Editing a minibinder against a YopX domain protein

The target was a YopX protein domain-containing protein.

Target sequence: MIPKFRAYLNIHKKIVDVQEINYKYKEIVWVNGKYTEVDNFSDIELLQSTGLLDKNGNEVFESQIVDVRTLEGTIYLRGIVKKVKGGFYIEGLHHSKNIPLTDFYFKSYTNTLEIEILGNIYQDEHLLEEE

Starting binder sequence: MSRQTFDMDRTVRDQETGEEHDLRLEVDWEDGLIRVDTDLLDPDGEPVLTLTRQQDFPGDSPDGEPTREELIAEAREIAREAMEEYAEEQRQ

Backbone model:
Amino acid sequence: MIPKFRAYLNIHKKIVDVQEINYKYKEIVWVNGKYTEVDNFSDIELLQSTGLLDKNGNEVFESQIVDVRTLEGTIYLRGIVKKVKGGFYIEGLHHSKNIPLTDFYFKSYTNTLEIEILGNIYQDEHLLEEE
Amino acid sequence: MSRQTFDMDRTVRDQETGEEHDLRLEVDWEDGLIRVDTDLLDPDGEPVLTLTRQQDFPGDSPDGEPTREELIAEAREIAREAMEEYAEEQRQ
Repeated sequence: MIPKFRAYLNIHKKIVDVQEINYKYKEIVWVNGKYTEVDNFSDIELLQSTGLLDKNGNEVFESQIVDVRTLEGTIYLRGIVKKVKGGFYIEGLHHSKNIPLTDFYFKSYTNTLEIEILGNIYQDEHLLEEE
Repeated sequence: MSRQTFDMDRTVRDQETGEEHDLRLEVDWEDGLIRVDTDLLDPDGEPVLTLTRQQDFPGDSPDGEPTREELIAEAREIAREAMEEYAEEQRQ
């Protein structure tokens, strides 16, 4: 499996899809219209894909703010998608519980919980204060 | 054409603040690809940020490479657009 990334660009204050990662020069390449643009690793935050899709078919990435819902639509928790050494997890807000993403990889047909992407921690901080 | 590096100093006026900022451009060309680094300089001459763009820029003919003048002209246009887009982003 080839890892897939987005990047938060500190200079431009936006998230882009990463086209190339150059480890030798410590740069990423992303597309802006007719140009490709280059940002140094020191000016970005890499955001890795989890490989999961949310309820709307959108790919789930590191740093996203998500609701975890029952199939009936009841919110189980809101959290932030994070990566640790052992994989991805959803860190519940306000010291609530954490959900390892293995719960979604292995239980997709029998799991009654779904992920809904709401935003991300860089552009949607207001979501972190909601209940 | 082997890679060439050009240092270019020019002043850009910030349309929002009216402040003048010196620019330093570095231009590389290789295999039909132009790369332009645009440094926005503070009053002390230190870069506050660098915008790096790449674009296809082939020569005029199968055997032709861009002249230095053509590279400089294209680099100035790329830098101008980069600075304009950056300024628009900061206004949000």

Every complex described here was a computer model, and every outcome was predicted from such models rather than measured.

Round 1 made the edits R53L+Q54V+Q55M in the binder's fourth strand. Arg53 had formed a salt bridge with target Glu37 and, like Gln55, lain against target Tyr35, while Gln54 had hydrogen-bonded to target Thr36 and touched target Val38. Predicted affinity decreased relative to the starting design, which remained the incumbent, the best design so far. The variant had no reliable binding pose. Its nonpolar side chains could supply neither a salt bridge nor a hydrogen bond, which may have been the cost.

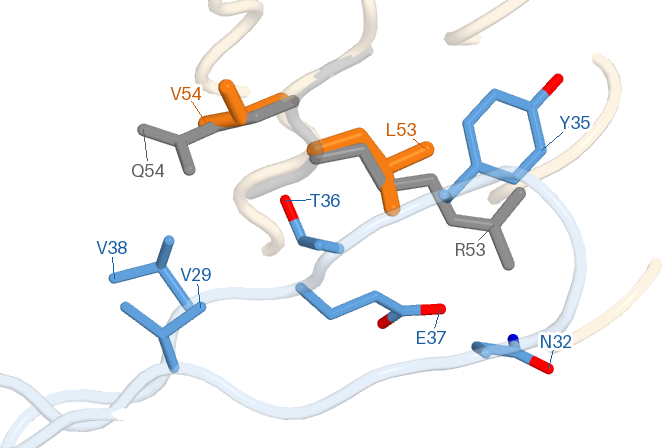
Q54V+R53L on the earlier pose, with old side chains gray, new ones orange, and target residues, including Tyr35, Thr36 and Glu37, blue. These views use one predicted model apiece and draw its polar contacts as dashes; the discussion ignores those that don't recur across predictions.

Round 2 tried R53D+E85A+E89V, changing Arg53 along with two residues of the binder's helix. Glu85 had hydrogen-bonded to target Asn32 while sitting near the like charge of target Glu37; Glu89 had hydrogen-bonded to target His12 and formed a salt bridge with target Lys14. The predicted effect was negative, and the new contacts were uncertain. Aspartate at position 53 would probably repel Glu37, and valine could not pair with Lys14.

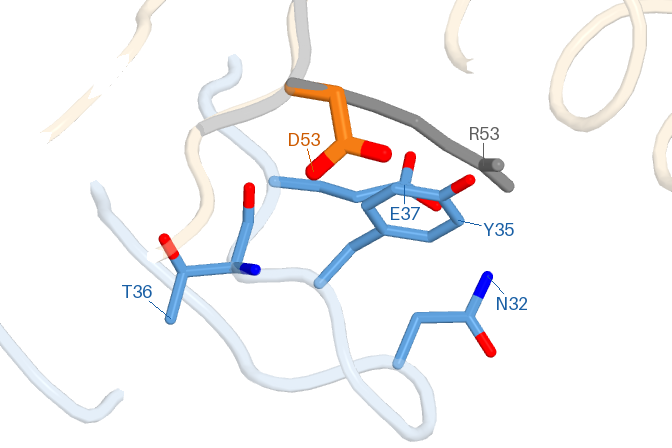
R53D overlaid on the earlier pose near target Tyr35 and Glu37.

In round 3, Q54S+Q55S+E81N shortened the glutamines facing target Thr36 and Tyr35 and replaced helix residue Glu81, which had a salt bridge to target Lys34 and a hydrogen bond to Tyr35. The edits were predicted to destabilize the complex. No dependable pose emerged, but the shorter side chains may have left the tyrosine poorly covered.

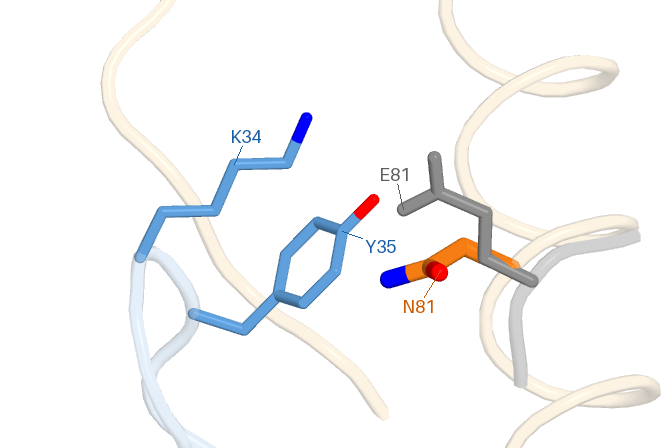
E81N on the earlier pose beside target Lys34 and Tyr35.

Round 4 introduced L51R+E85F+E89K. Leu51, in the fourth strand, had only grazed target Ile11 and His12, whereas the glutamates had engaged target Asn32, His12 and Lys14. By the model, this variant was less likely to bind. Its placement was unclear, though lysine at position 89 would plausibly turn attraction to Lys14 into repulsion.

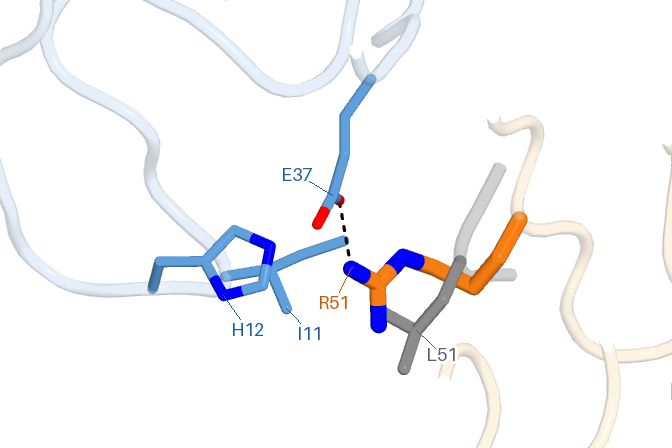
L51R with target Ile11, His12 and Glu37.

Round 5 combined P43E+Q54M+Q55S. Pro43 lay in a binder loop without lasting target contact, and the glutamines had met target Tyr35, Thr36 and Val38. Predicted affinity fell, and the model could not settle on a pose. Methionine gave up the polar group at position 54, and serine may have been too small to reach Tyr35.

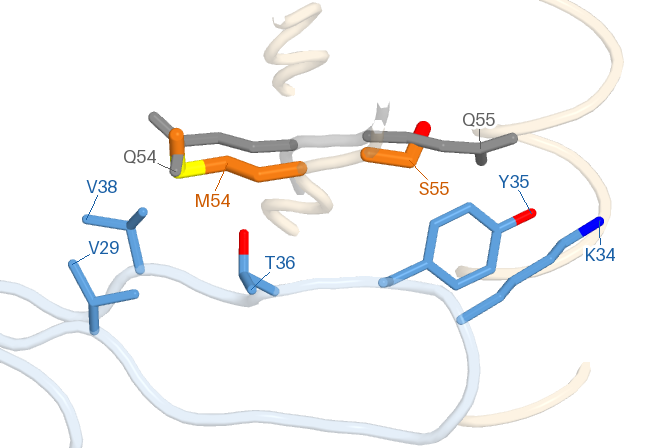
Q54M+Q55S on the earlier pose near target Tyr35, Thr36 and Val38.

The edits in round 6 were R53V+Y86M+Q92M. Arg53 had paired with target Glu37, helix residue Tyr86 had brushed target Ile11 and His12, and the terminal Gln92 had no regular partner. The predicted effect was negative. With no trustworthy pose to inspect, one reasonable suspect was valine's lack of both the charge and the reach of arginine.

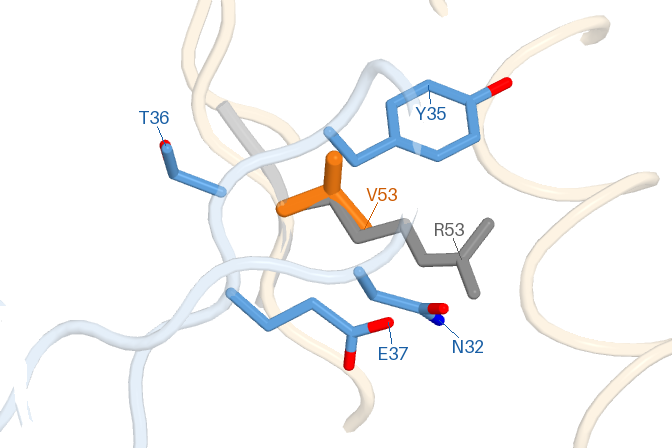
R53V laid onto the earlier pose beside target Tyr35 and Glu37.

Round 7 applied E81F+E85N+E89S to the helix glutamates, which had reached target Lys34, Tyr35, Asn32, His12 and Lys14. The set was predicted to destabilize the complex, and no firm contacts could be assigned. Neutralizing this face of the helix probably weakened its attraction to the target's lysines.

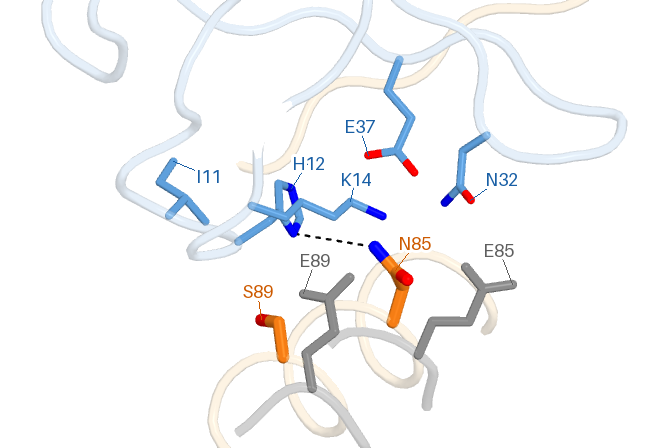
E89S+E85N with target His12, Lys14 and Asn32.

Round 8 tested L51F+I78M+Y86S. Helix residue Ile78 had rested against target Tyr35, while Leu51 and Tyr86 had lightly touched target Ile11 and His12. The model rated the variant less likely to bind and left its position unresolved. No charge had changed, so a poorer fit against these residues, or within the binder itself, was a possible cause.

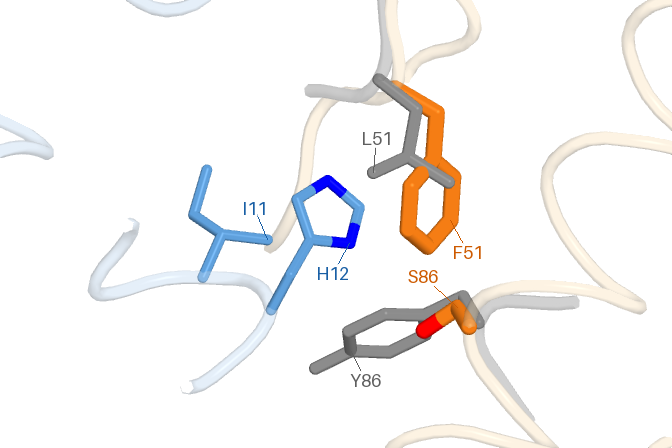
L51F+Y86S on the earlier pose near target Ile11 and His12.

In round 9 the edits were R35H+R53G+E85N. Arg35, on the binder's third strand, had formed a salt bridge with target Glu27; Arg53 and Glu85 had engaged target Glu37 and Asn32. Predicted affinity decreased, with no well-defined pose. Removing both arginines likely deprived the target's glutamates of partners, and flexible glycine may also have loosened the fourth strand.

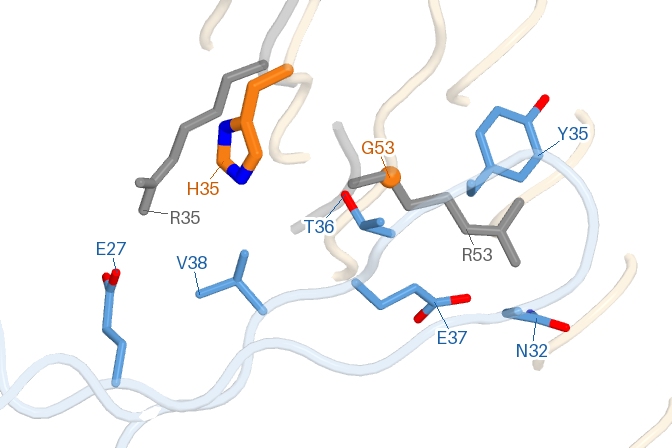
R53G+R35H on the earlier pose with target Glu27, Tyr35 and Glu37.

Round 10 brought D22T+D39Y+Q55E. The aspartates, on the second and third strands, had made no persistent target contact, and Gln55 had lain against target Tyr35. The predicted effect was negative, and the binding geometry was uncertain. A charge beside the aromatic ring may have been unfavorable, although either aspartate edit could have contributed.

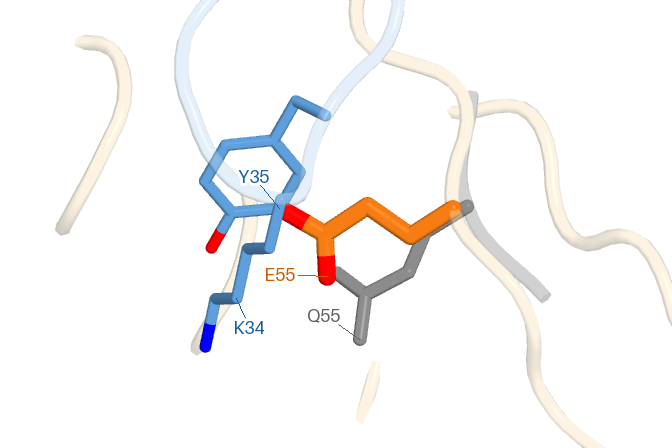
Q55E overlaid on the earlier pose beside target Lys34 and Tyr35.

Round 11 made L51N+R53Q+E85Y, where Leu51 had skimmed target Ile11 and His12, Arg53 had paired with target Glu37, and Glu85 had bonded to target Asn32. These edits were predicted to destabilize the complex. The model offered no convincing arrangement. Glutamine can donate hydrogen bonds but is neutral, so the missing salt bridge may have mattered.

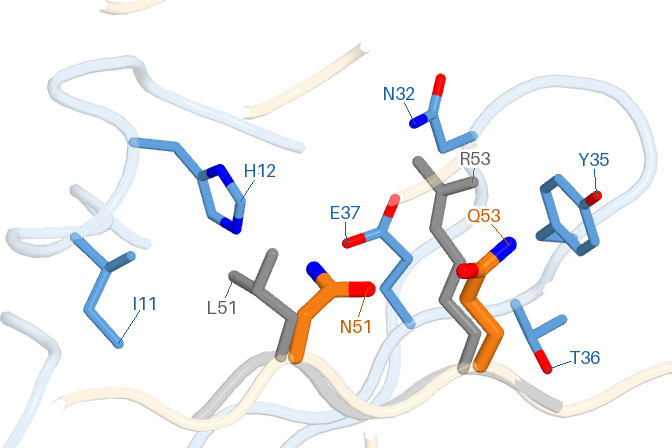
R53Q+L51N on the earlier pose near target Ile11, His12, Tyr35 and Glu37.

Round 12 tried Q15E+D39Y+Q55E. Neither loop residue Gln15 nor Asp39 had a regular target partner, while Gln55 had touched target Tyr35. Predicted affinity dropped, and the new contacts could not be determined. The resemblance to round 10 cast suspicion on the shared D39Y+Q55E, without separating those two edits.

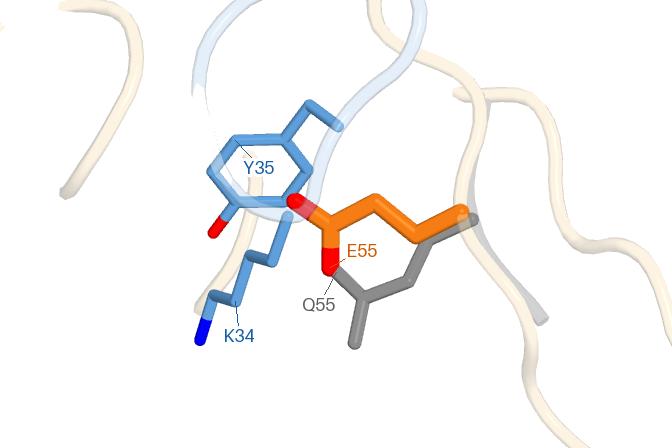
Q55E placed on the earlier pose with target Lys34 and Tyr35.

In round 13, L51F+R53K+E89H replaced the leucine bordering target Ile11 and the salt-bridge partners of target Glu37 and Lys14. The variant was less likely to bind, by the model, and lacked a reliable pose. Keeping a positive charge at position 53 was thus insufficient in this combination. Lysine lacks arginine's flat, hydrogen-bonding head, and histidine could not replace the negative charge facing Lys14; either might have hurt.

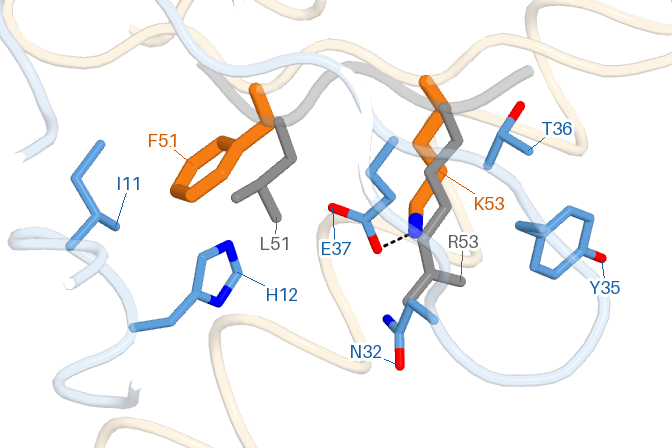
R53K+L51F with target Ile11, His12, Tyr35 and Glu37.

Round 14 placed L51R+R53N+Q55F along the fourth strand. Leu51 had just reached target Ile11 and His12, Arg53 had contacted target Tyr35 and Glu37, and Gln55 had also met Tyr35. The predicted effect was negative, leaving the starting design as the incumbent. No clear pose resulted, but an arginine at position 51 apparently could not stand in for Arg53 in this setting.

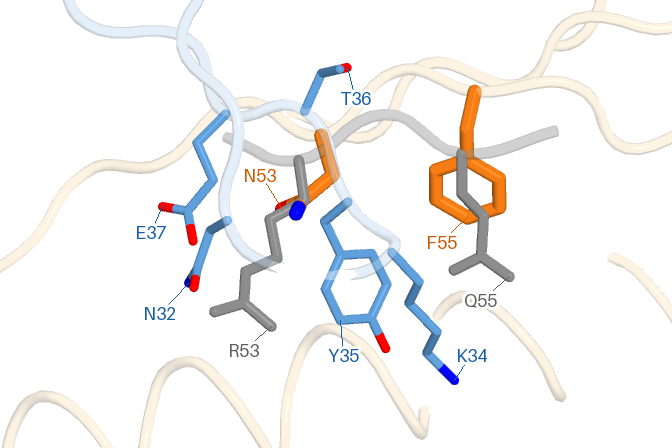
R53N+Q55F on the earlier pose near target Lys34, Tyr35 and Glu37.

Round 15 combined Q54M+Q55I+Q92F. Gln54 had hydrogen-bonded to target Thr36 and touched target Val38, Gln55 had rested on target Tyr35, and Gln92 had no lasting contact. Predicted affinity increased greatly, and the variant became the incumbent, carrying all three edits forward.

Binder Met54 kept the backbone hydrogen bond to target Thr36 and packed against that residue, giving up glutamine's additional hydrogen bond and its Val38 contact. Binder Ile55 lay against both target Lys34 and Tyr35, while binder Glu81 stopped packing against the tyrosine and Phe92 found no steady partner. Isoleucine favors strands and plausibly suited the ring and the nonpolar stem of the lysine. Q54M had also appeared in round 5 without a gain, which pointed toward Ile55 or the pair together, but no edit was isolated.

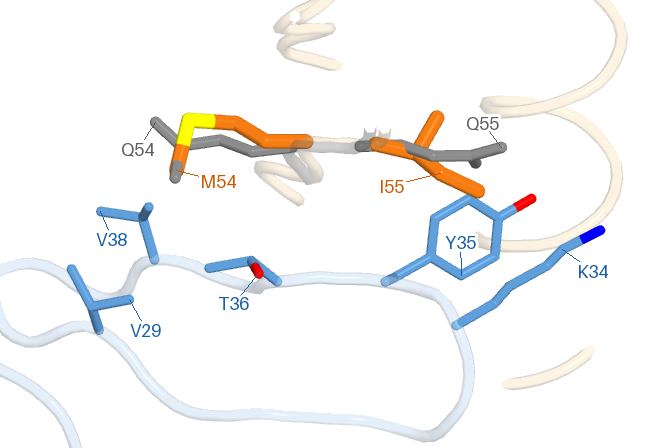
Q54M+Q55I with target Lys34, Tyr35, Thr36 and Val38.

Round 16 added E26Q+D42G+L49A to this incumbent. Glu26 in the second strand and Asp42 in a loop had no consistent target contact, and Leu49 in the fourth strand had grazed target Ile11. The predicted effect was strongly negative, and the edits were dropped. The binder took a different pose, in which none of the new residues steadily touched the target. Their contacts did not explain the loss.

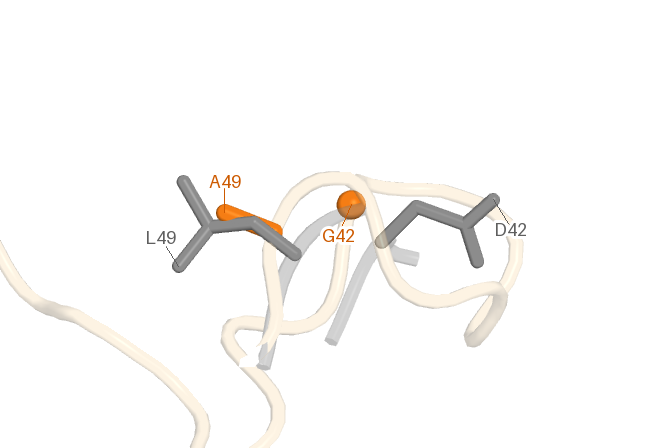
L49A+D42G with the old binder laid onto the new pose and no target residue near enough to draw.

Round 17 tested R10E+P43E+L49A. Arg10 in the first strand and Pro43 had lacked regular target partners, while Leu49 had brushed target Ile11. The edits were predicted to stabilize the complex, and all three passed into the new incumbent. Binder Ala49 still only skimmed Ile11, neither new glutamate made a lasting contact, and binder Glu81 lost its salt bridge to target Lys34. These contacts did not account for the gain. Since L49A appeared with opposite outcomes here and in round 16, the accompanying edits evidently mattered.

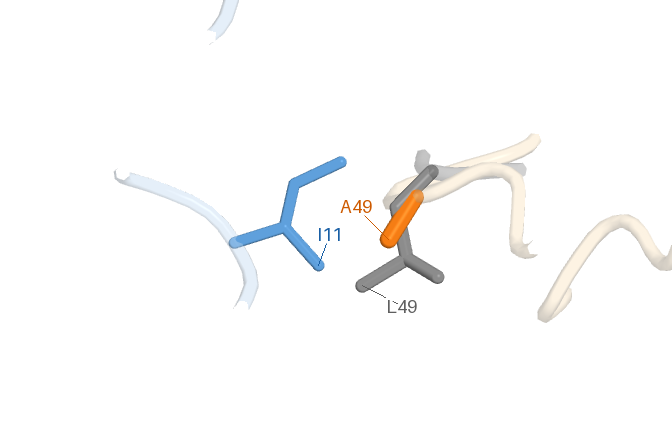
L49A beside target Ile11.

In round 18 the edits were R53M+M54P+I55W. Arg53 had paired with target Glu37, Met54 had shared a backbone hydrogen bond with target Thr36, and Ile55 had covered target Lys34 and Tyr35. Predicted affinity decreased sharply, so the incumbent stayed. The model could not place the variant with confidence. Proline has no backbone amide hydrogen and tends to disrupt strand pairing, methionine could not form the salt bridge, and tryptophan may have been too bulky.

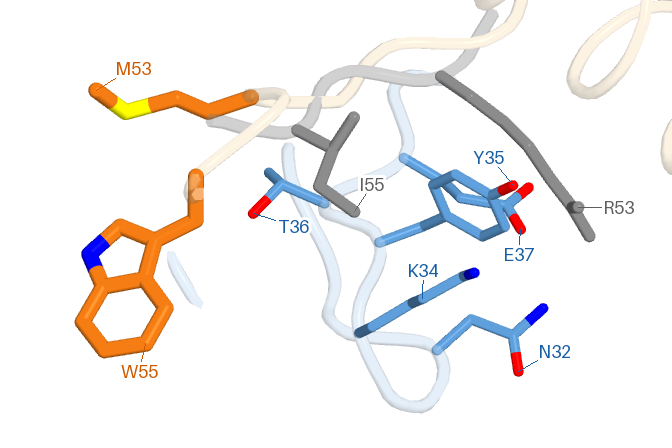
R53M+I55W on the earlier pose near target Lys34, Tyr35 and Glu37.

Round 19 made M54Y+E85T+E89L. Met54 had lain against target Thr36, Glu85 had bonded to target Asn32, and Glu89 had engaged target His12 and Lys14. By the model, the variant was far less likely to bind than the incumbent, and its pose was unresolved. Losing the helix's polar contacts probably outweighed any relief of repulsion from target Glu37, and tyrosine may have fitted poorly at position 54.

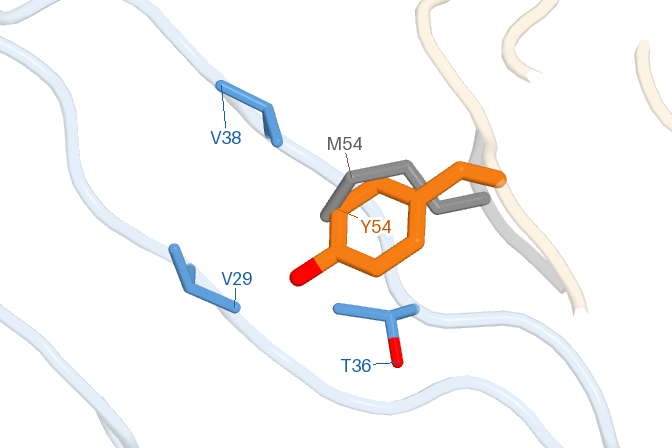
M54Y with target Val29, Thr36 and Val38.

The best design overall came from round 17. It carried R10E+P43E+L49A+Q54M+Q55I+Q92F, had a confidently modeled interface, and was predicted to be far more likely to bind than the start.

Final binder sequence: MSRQTFDMDETVRDQETGEEHDLRLEVDWEDGLIRVDTDLLDEDGEPVATLTRMIDFPGDSPDGEPTREELIAEAREIAREAMEEYAEEQRF

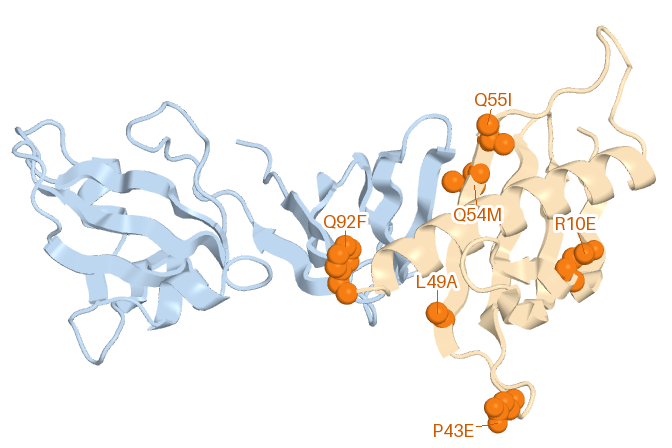
The whole final complex, with the target pale blue, the binder pale orange and side chains that differ from the start as orange spheres.

Against this target, the predictions favored a binder strand paired backbone to backbone with a target strand, through binder Thr52 with target Val38 and binder Met54 with target Thr36. The preferred side chains were arginine at position 53, reaching target Tyr35 and Glu37, and the medium-sized nonpolar pair of methionine at 54 and isoleucine at 55, covering target Thr36, Lys34 and Tyr35. Binder Ile78 added nonpolar packing against that tyrosine, and binder Glu81 hydrogen-bonded to it, although its salt bridge to Lys34 appeared dispensable.

Around this center, the favored design kept complementary charges, with binder Arg35 facing target Glu27 and binder Glu89 facing target Lys14 while also bonding to His12. Binder Glu85 hydrogen-bonded to target Asn32, and at target Ile11, binder Tyr86 supplied packing while binder Gln90 bonded to the backbone.

The predictions disfavored every combination that replaced binder Arg53, Glu81, Glu85 or Glu89, as well as those with serine or glutamate at position 55, or proline or bulky aromatic residues in the 54 and 55 pair. Because edits always came in groups, these patterns suggested what to keep and avoid without establishing the effect of any single substitution.